Client: The binder, a nanobody, covers one face of a GST N-terminal domain-containing protein from the fish Acanthochromis polyacanthus: a glycine- and serine-rich loop, the helix after it, and neighbouring strands. The target, possibly one domain of a longer protein, is: MAKDMTLLWGSGSPPCWKVQIMLEEKQLQGYNQKLLSFDKMEHKSQEVLDINPRGQLPSFKHGNIIVNESYGICFYLEVRETLQQVVLH
The starting nanobody, our first reference, is: QVQLQESGGGLVQAGGSLRLSCTASGRTSSIFEYGWFRQAPGKDREFVAAIERNGNYADNAGSVKGRFTISRDNAKNTVYLQMNSLKPEDTAVYYCAAKAYRPGDDELIRIYWGQGTQVTVSS
What does it hold on to?

Consultant: Structure prediction supplies every pose and every verdict here; nothing has been measured. Residues are numbered sequentially along each chain. On the target, W9, Q33 and L35 lie in strands, S11 and G12 in a loop, and W17, Q20, I21, E24 and E25 in helices. The binder's CDR1 residues F32 and E33 meet the loop and both tryptophans, CDR2 reaches S11 and G12, and CDR3 runs from Q33 across to the helix. Framework F37, F47 and W113 pack around the helix's edge, and R45 pairs with target E25.

Client: The first round combines E to D at position 52, N to L at position 54 and L to I at position 108. Keep or toss, binding-wise?

Consultant: Either; predicted binding is about the same, so the reference stands. In CDR2, E52 hydrogen-bonds to target S11 and packs on S11 and G12, while the shorter D52 only grazes S11. Residue 54 is marginal to D39 either way, and I108 in CDR3 has a lighter touch on Q33 than L108. E33 gains packing on S11, which may offset some of that.

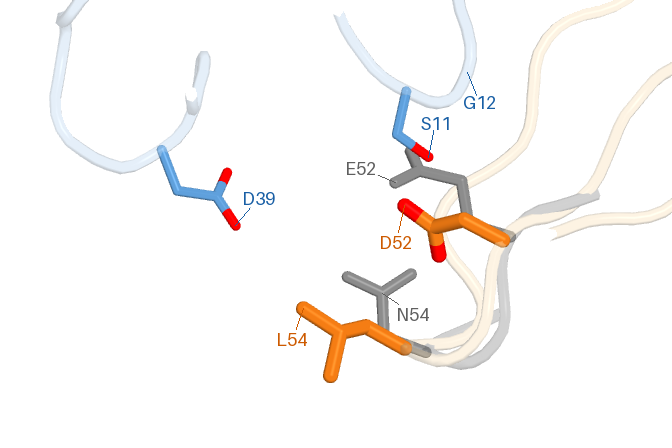
E to D at position 52 and N to L at position 54, near target S11, G12 and D39. The close-ups each come from a single predicted structure, whose polar contacts are dashed; only those that persist from model to model count as bonds in the text.

Client: Next, L to N at position 108 alone. Does this variant represent an improvement in binding to the target?

Consultant: No; predicted binding is neither better nor worse, and the reference stays. Both L108 and N108 pack on target Q33. A polar side chain is probably as much at home beside glutamine as a greasy one.

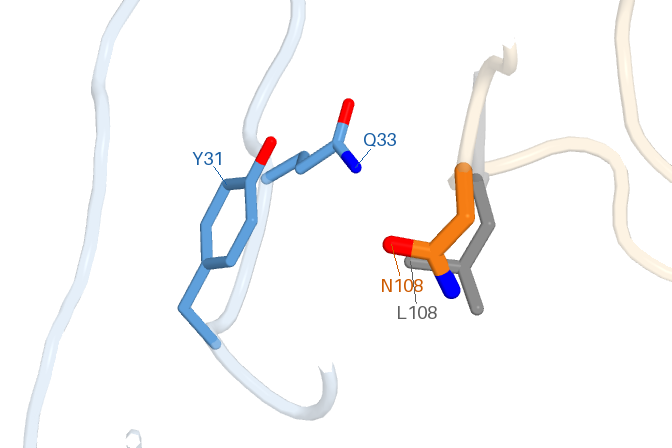
L to N at position 108, near target Y31 and Q33.

Client: True or false: with E to L at position 33, the binder no longer binds the target as well as the reference.

Consultant: True, with a large predicted loss; E33 stays. This CDR1 side chain hydrogen-bonds to S11, W17 and the backbone of G12, and packs on W17. The variant yields no trustworthy pose, so its new contacts can't be read. Leucine can't form those hydrogen bonds, which is a likely reason.

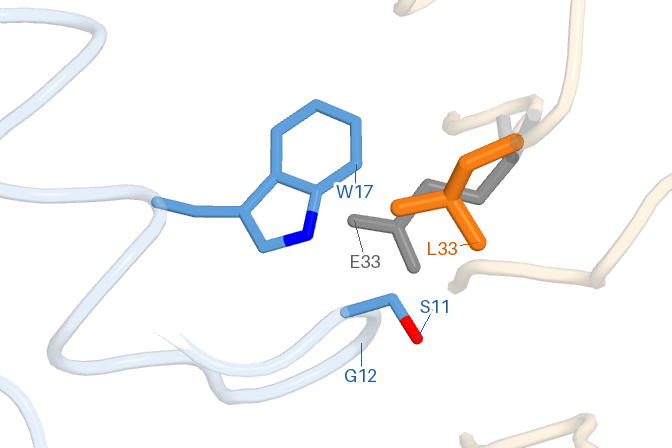
E to L at position 33, near target S11, G12 and W17.

Client: Does I to R at position 111 make this a better binder?

Consultant: No, a much worse one by prediction, so the mutation is dropped. In CDR3, I111 packs on W17, Q20, I21 and E24 of the target helix. The arginine model has no dependable pose. A charged side chain probably suits this largely greasy spot badly, even with E24 nearby.

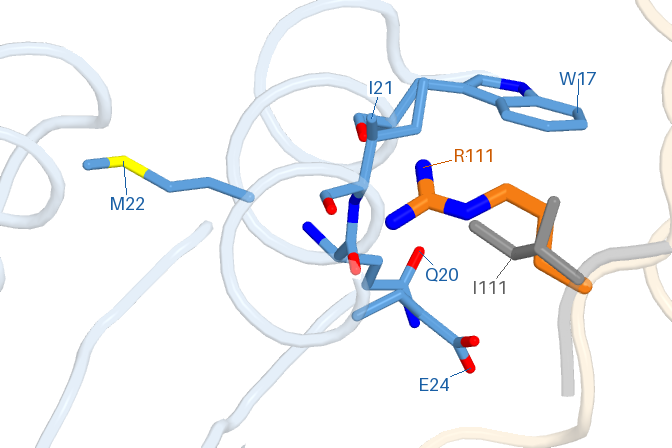
I to R at position 111, laid onto the earlier design's pose, near target W17, Q20, I21, M22 and E24.

Client: Briefly: F to W at position 32, I to V at position 109 and R to Y at position 110, all together, and binding?

Consultant: Impairs it, by a wide predicted margin; none is carried forward. F32 packs on W9, S11 and L35; I109 packs on W9 and its backbone hydrogen-bonds to Q33; R110 forms a salt bridge with E24. Tyrosine would give up that charge pairing, but the pose is unreliable and the three mutations can't be separated.

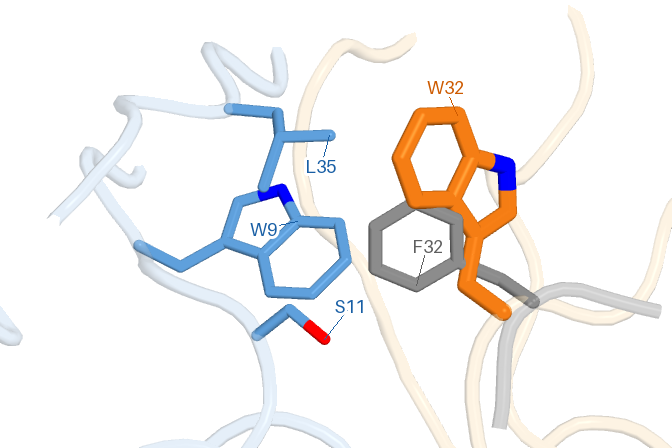
F to W at position 32, laid onto the earlier design's pose, near target W9, S11 and L35.

Client: Back to position 33, with E to Q. Rate it: helps, hurts, or neutral?

Consultant: Hurts, and the predicted drop is again large; E33 remains. Glutamine is close to glutamate in size and still polar, but it has no charge. With no reliable pose to inspect, the tentative reading is that the negative charge itself matters beside S11, G12 and W17.

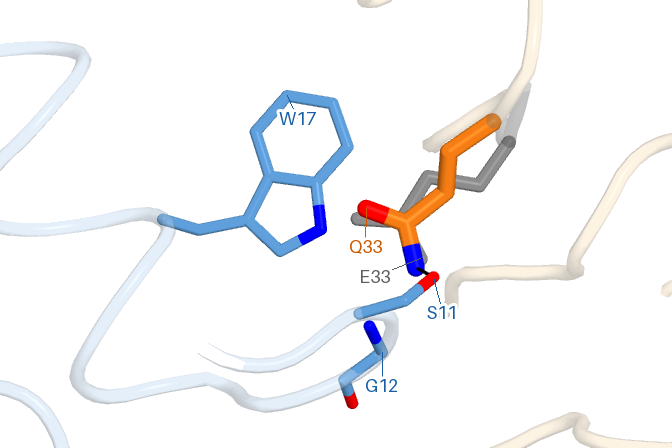
E to Q at position 33, near target S11, G12 and W17.

Client: This round joins E to D at position 33, L to N at position 108 and I to V at position 109. Keep or toss?

Consultant: Keep; predicted binding improves, and all three mutations enter the reference. D33 retains the charge, the hydrogen bonds to S11 and the G12 backbone, and packing on W17, and adds packing on S11. N108 now hydrogen-bonds to the backbone of Q33, and V109 keeps I109's contacts. There are costs: A50 loses W17, and E52 gives up its S11 hydrogen bond and sits near like-charged D39. The set wins together, so no single mutation earns the credit.

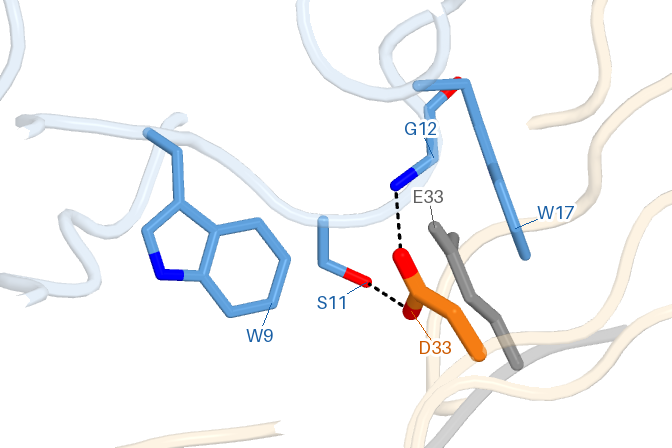
E to D at position 33, near target W9, S11, G12 and W17.

Client: Against that new reference, does the Y to R variant at position 57 represent an improvement?

Consultant: No; predicted binding is about level, so Y57 stays. In CDR2, Y57 hydrogen-bonds to and packs on target D39. R57 instead hydrogen-bonds to the backbone of S11 and packs on F38. One set of contacts seems to make up for the other.

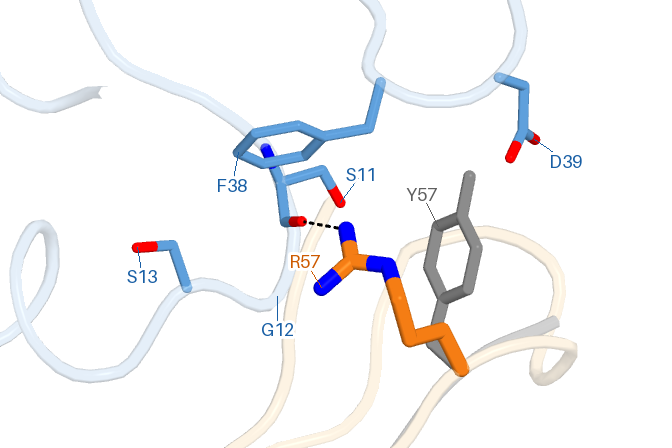
Y to R at position 57, near target S11, G12, S13, F38 and D39.

Client: True or false: with N to T at position 56, Y to H at position 57 and I to F at position 111, the binder no longer binds as well as the reference.

Consultant: True; the predicted loss is large, and all three are dropped. N56 merely grazes D39, Y57 holds D39, and I111 packs along the helix while its backbone hydrogen-bonds to E24. The new pose is too uncertain to show which change does the damage.

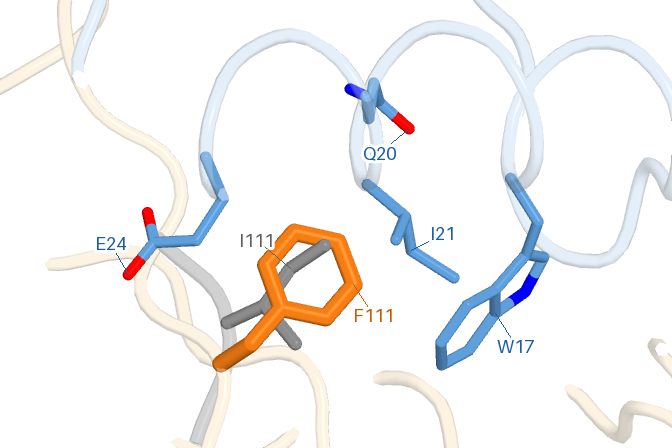
I to F at position 111, near target W17, Q20, I21 and E24.

Client: Do E to N at position 52, K to I at position 99 and N to L at position 108 together make a better binder?

Consultant: No, a far worse one by prediction; the reference is unchanged. E52 packs on S11, and N108 holds Q33. K99, in CDR3, packs on W9, W17 and Q20 and hydrogen-bonds to Q20. Isoleucine can't replace that hydrogen bond, a plausible contributor, but the round doesn't isolate it and gives no dependable pose.

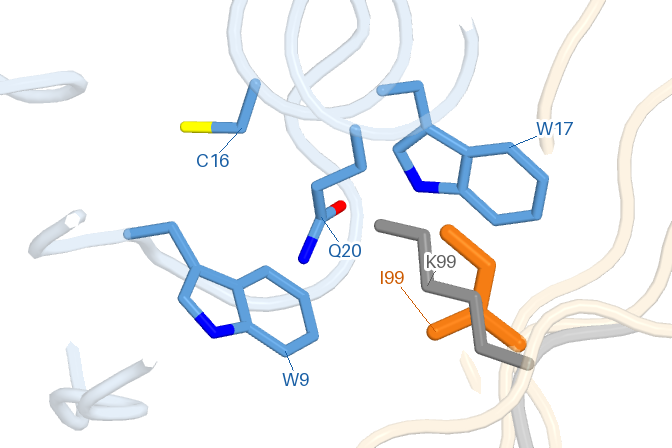
K to I at position 99, near target W9, C16, W17 and Q20.

Client: Briefly: F to Y at position 32, G to E at position 35 and Y to Q at position 57, and binding?

Consultant: Impairs it, with a large predicted loss; nothing is kept. The nanobody settles in a different pose. Y32 loses F32's packing on W9 and L35, Q57 is left with a marginal touch on M41, and E35, formerly a glycine beside W17, pairs with target K44. That new salt bridge evidently doesn't compensate, though the culprit among the three is unclear.

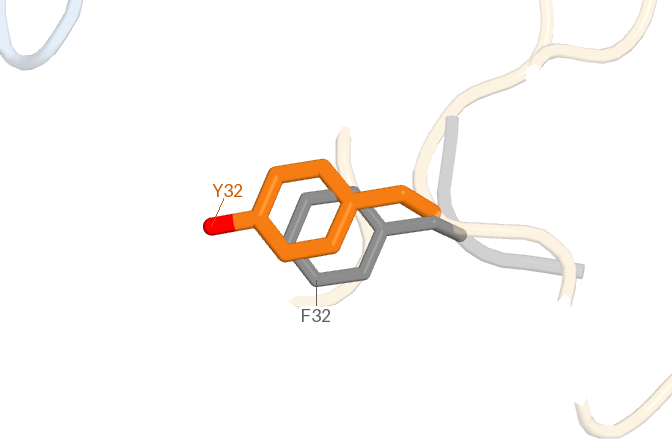
F to Y at position 32, with the old binder laid onto the new pose and no target residue close enough to draw.

Client: Now F to V at position 32, alone. Helps, hurts, or neutral?

Consultant: Helps, by prediction, and V32 joins the reference. It still packs on W9 and L35, and its backbone gains a hydrogen bond to S11. Nearby, D33 trades its S11 hydrogen bond for one to W17, A50 packs on G12 and W17, and R53 loses a backbone hydrogen bond to S11. A smaller greasy side chain seems to fit here while letting its neighbours settle.

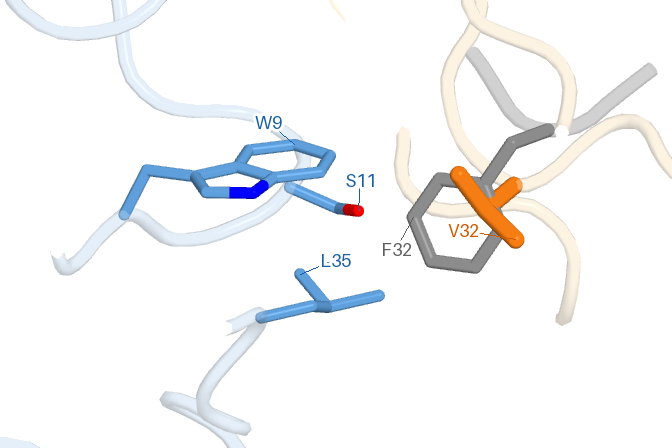
F to V at position 32, near target W9, S11 and L35.

Client: Next come I to R at position 51, D to Q at position 59 and E to R at position 107. Keep or toss?

Consultant: Keep; binding is predicted to improve, and all three are carried forward. Direct contacts hardly change: R51 still only brushes G12, Q59 packs on P14 as D59 did, and R107 stays marginal to Q33. D33 gains packing on W9. The contacts don't fully explain the gain; a less negative binder may suit a surface bearing E24, E25 and D39, but no mutation is isolated.

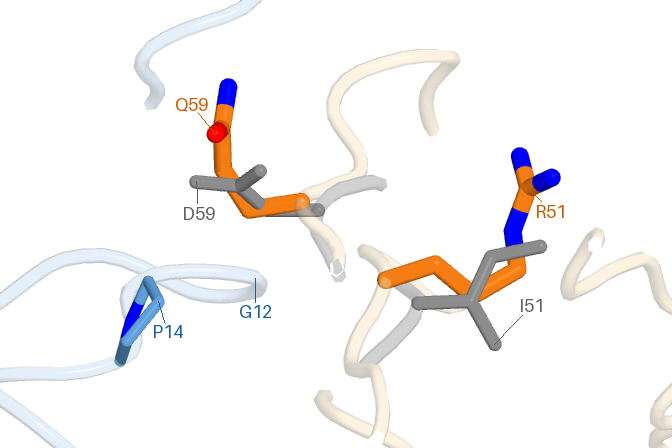
D to Q at position 59 and I to R at position 51, near target G12 and P14.

Client: Does the variant with D to Q at position 33, Y to W at position 34 and R to Y at position 51 represent an improvement?

Consultant: No, a large predicted regression; the reference holds. Q33 still hydrogen-bonds to W17 but swaps the G12 backbone for that of S11 and loses W9. V32 loses all its listed contacts. W34 is as marginal to W17 as Y34, and Y51 has no lasting contact. Losing the charge at 33 may contribute, though the mutations came together.

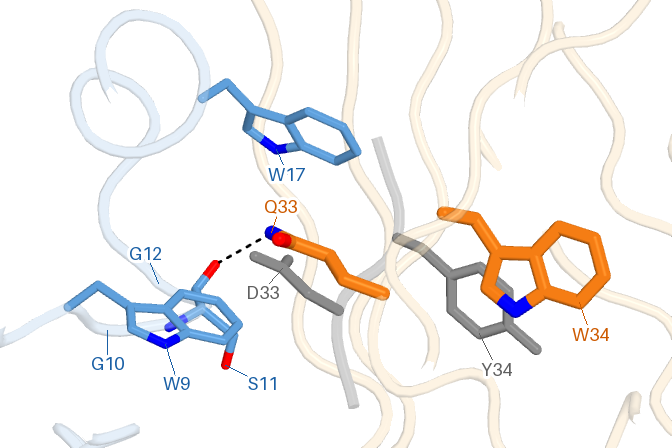
D to Q at position 33 and Y to W at position 34, near target W9, G10, S11, G12 and W17.

Client: True or false: with G to I at position 35, A to Q at position 58 and R to H at position 107, the binder no longer binds as well as the reference.

Consultant: True, it is predicted to bind less well, so none is adopted. I35 gains packing on W17, but F37 loses it, D33 shifts from W9 to G12, and A50 leaves G12. Q58 finds no steady partner, and H107 only skims Q33. The bulkier residue at 35 may displace its neighbours, but the round can't prove it.

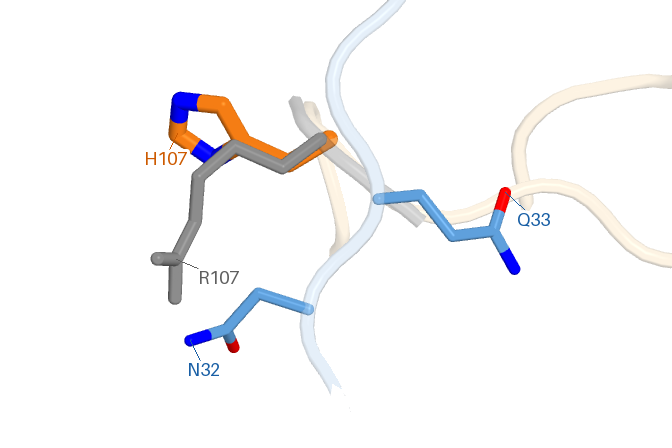
R to H at position 107, near target N32 and Q33.

Client: Do Y to V at position 34, Y to L at position 57 and R to A at position 110 make a better binder?

Consultant: No, a worse one, by prediction; all three are left out. L57 packs on G12 and F38 just as Y57 does, and residues 34 and 110 are marginal to W17 and E24 before and after. R102 even gains a salt bridge with E24, while D33 loses W9. These contacts don't account clearly for the decline.

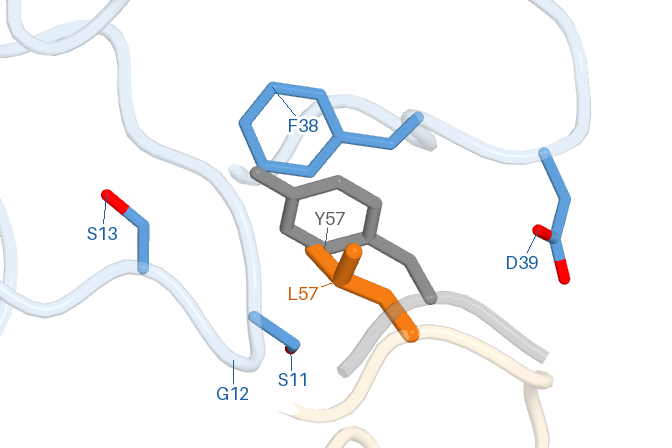
Y to L at position 57, near target S11, G12, S13, F38 and D39.

Client: Briefly: I to F at position 111, this time alone, and binding?

Consultant: Impairs it, according to the prediction; I111 stays. F111 packs on the same W17, Q20, I21 and E24, but the backbone hydrogen bond to E24 disappears, as does N108's to the Q33 backbone. The larger aromatic ring probably fits less neatly, disturbing the bonds around it.

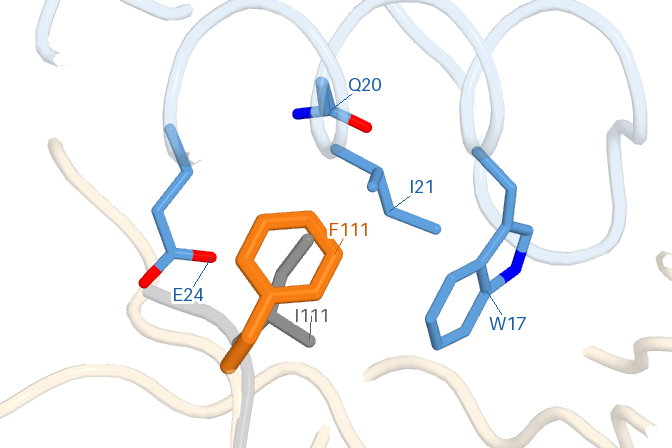
I to F at position 111 alone, near target W17, Q20, I21 and E24.

Client: Rate D to L at position 33: helps, hurts, or neutral?

Consultant: Hurts, with a large predicted loss; D33 is retained. L33 packs on S11 and W17 but loses W9 and the hydrogen bonds to W17 and the G12 backbone. V32's contacts go too. New contacts from F47, E52 and Y57 don't make up for it, presumably because leucine can't replace the acid's polar bonds.

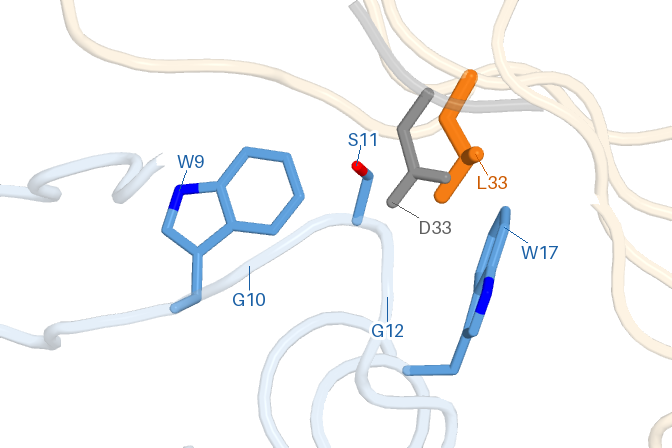
D to L at position 33, near target W9, G10, S11, G12 and W17.

Client: And D to E at position 33: keep or toss?

Consultant: Toss; predicted binding worsens, and the reference keeps D33. E33 preserves the charge and the hydrogen bonds to W17 and the G12 backbone, but loses packing on W9. V32's backbone bond to S11 and A50's packing on G12 also vanish. The longer side chain probably fits less well here.

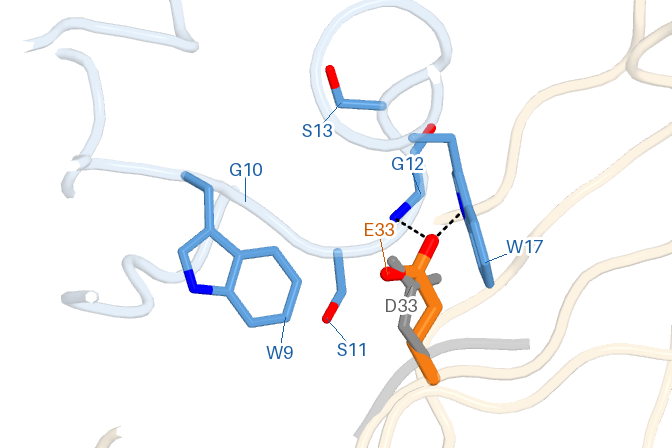
D to E at position 33, near target W9, G10, S11, G12, S13 and W17.

Client: So which design stands as the overall best?

Consultant: The reference carrying V32, D33, R51, Q59, R107, N108 and V109, predicted to bind far better than the start: QVQLQESGGGLVQAGGSLRLSCTASGRTSSIVDYGWFRQAPGKDREFVAARERNGNYAQNAGSVKGRFTISRDNAKNTVYLQMNSLKPEDTAVYYCAAKAYRPGDDRNVRIYWGQGTQVTVSS

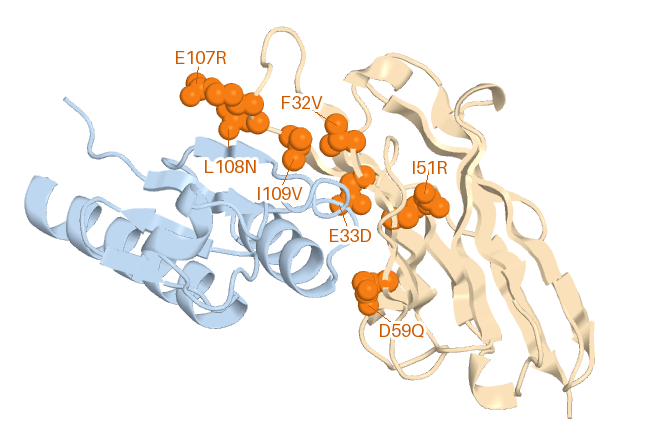
The whole final complex, with the target pale blue, the binder pale orange and the changed side chains as orange spheres.

Client: What does this target want from a binder?

Consultant: The predictions favor a short acidic side chain at 33, facing S11, G12, W9 and W17: aspartate beats glutamate in the current reference, and leucine fails with either background. Glutamine also fails, alone in the starting design and within a set later. Position 32 favors compact, greasy valine over phenylalanine against W9 and L35; tyrosine and tryptophan appear only in losing sets, so their own effects remain open. Position 111 favors isoleucine along the helix, and both arginine and phenylalanine are best avoided.

At 108, asparagine alone matches leucine in the starting design, and it later bonds to the Q33 backbone. Valine at 109 keeps the strand contact, but its own effect is untested. K99 looks worth keeping for Q20 and the tryptophans, though its replacement was never tried alone. Position 57 tolerates arginine. Trimming negative charge at 59 and 107 and adding positive charge at 51 goes with a predicted gain, but only as a set. F37, F47, A50, A97 and W113 supply greasy packing and R45 a salt bridge to E25; none was varied, so keeping them is the cautious choice.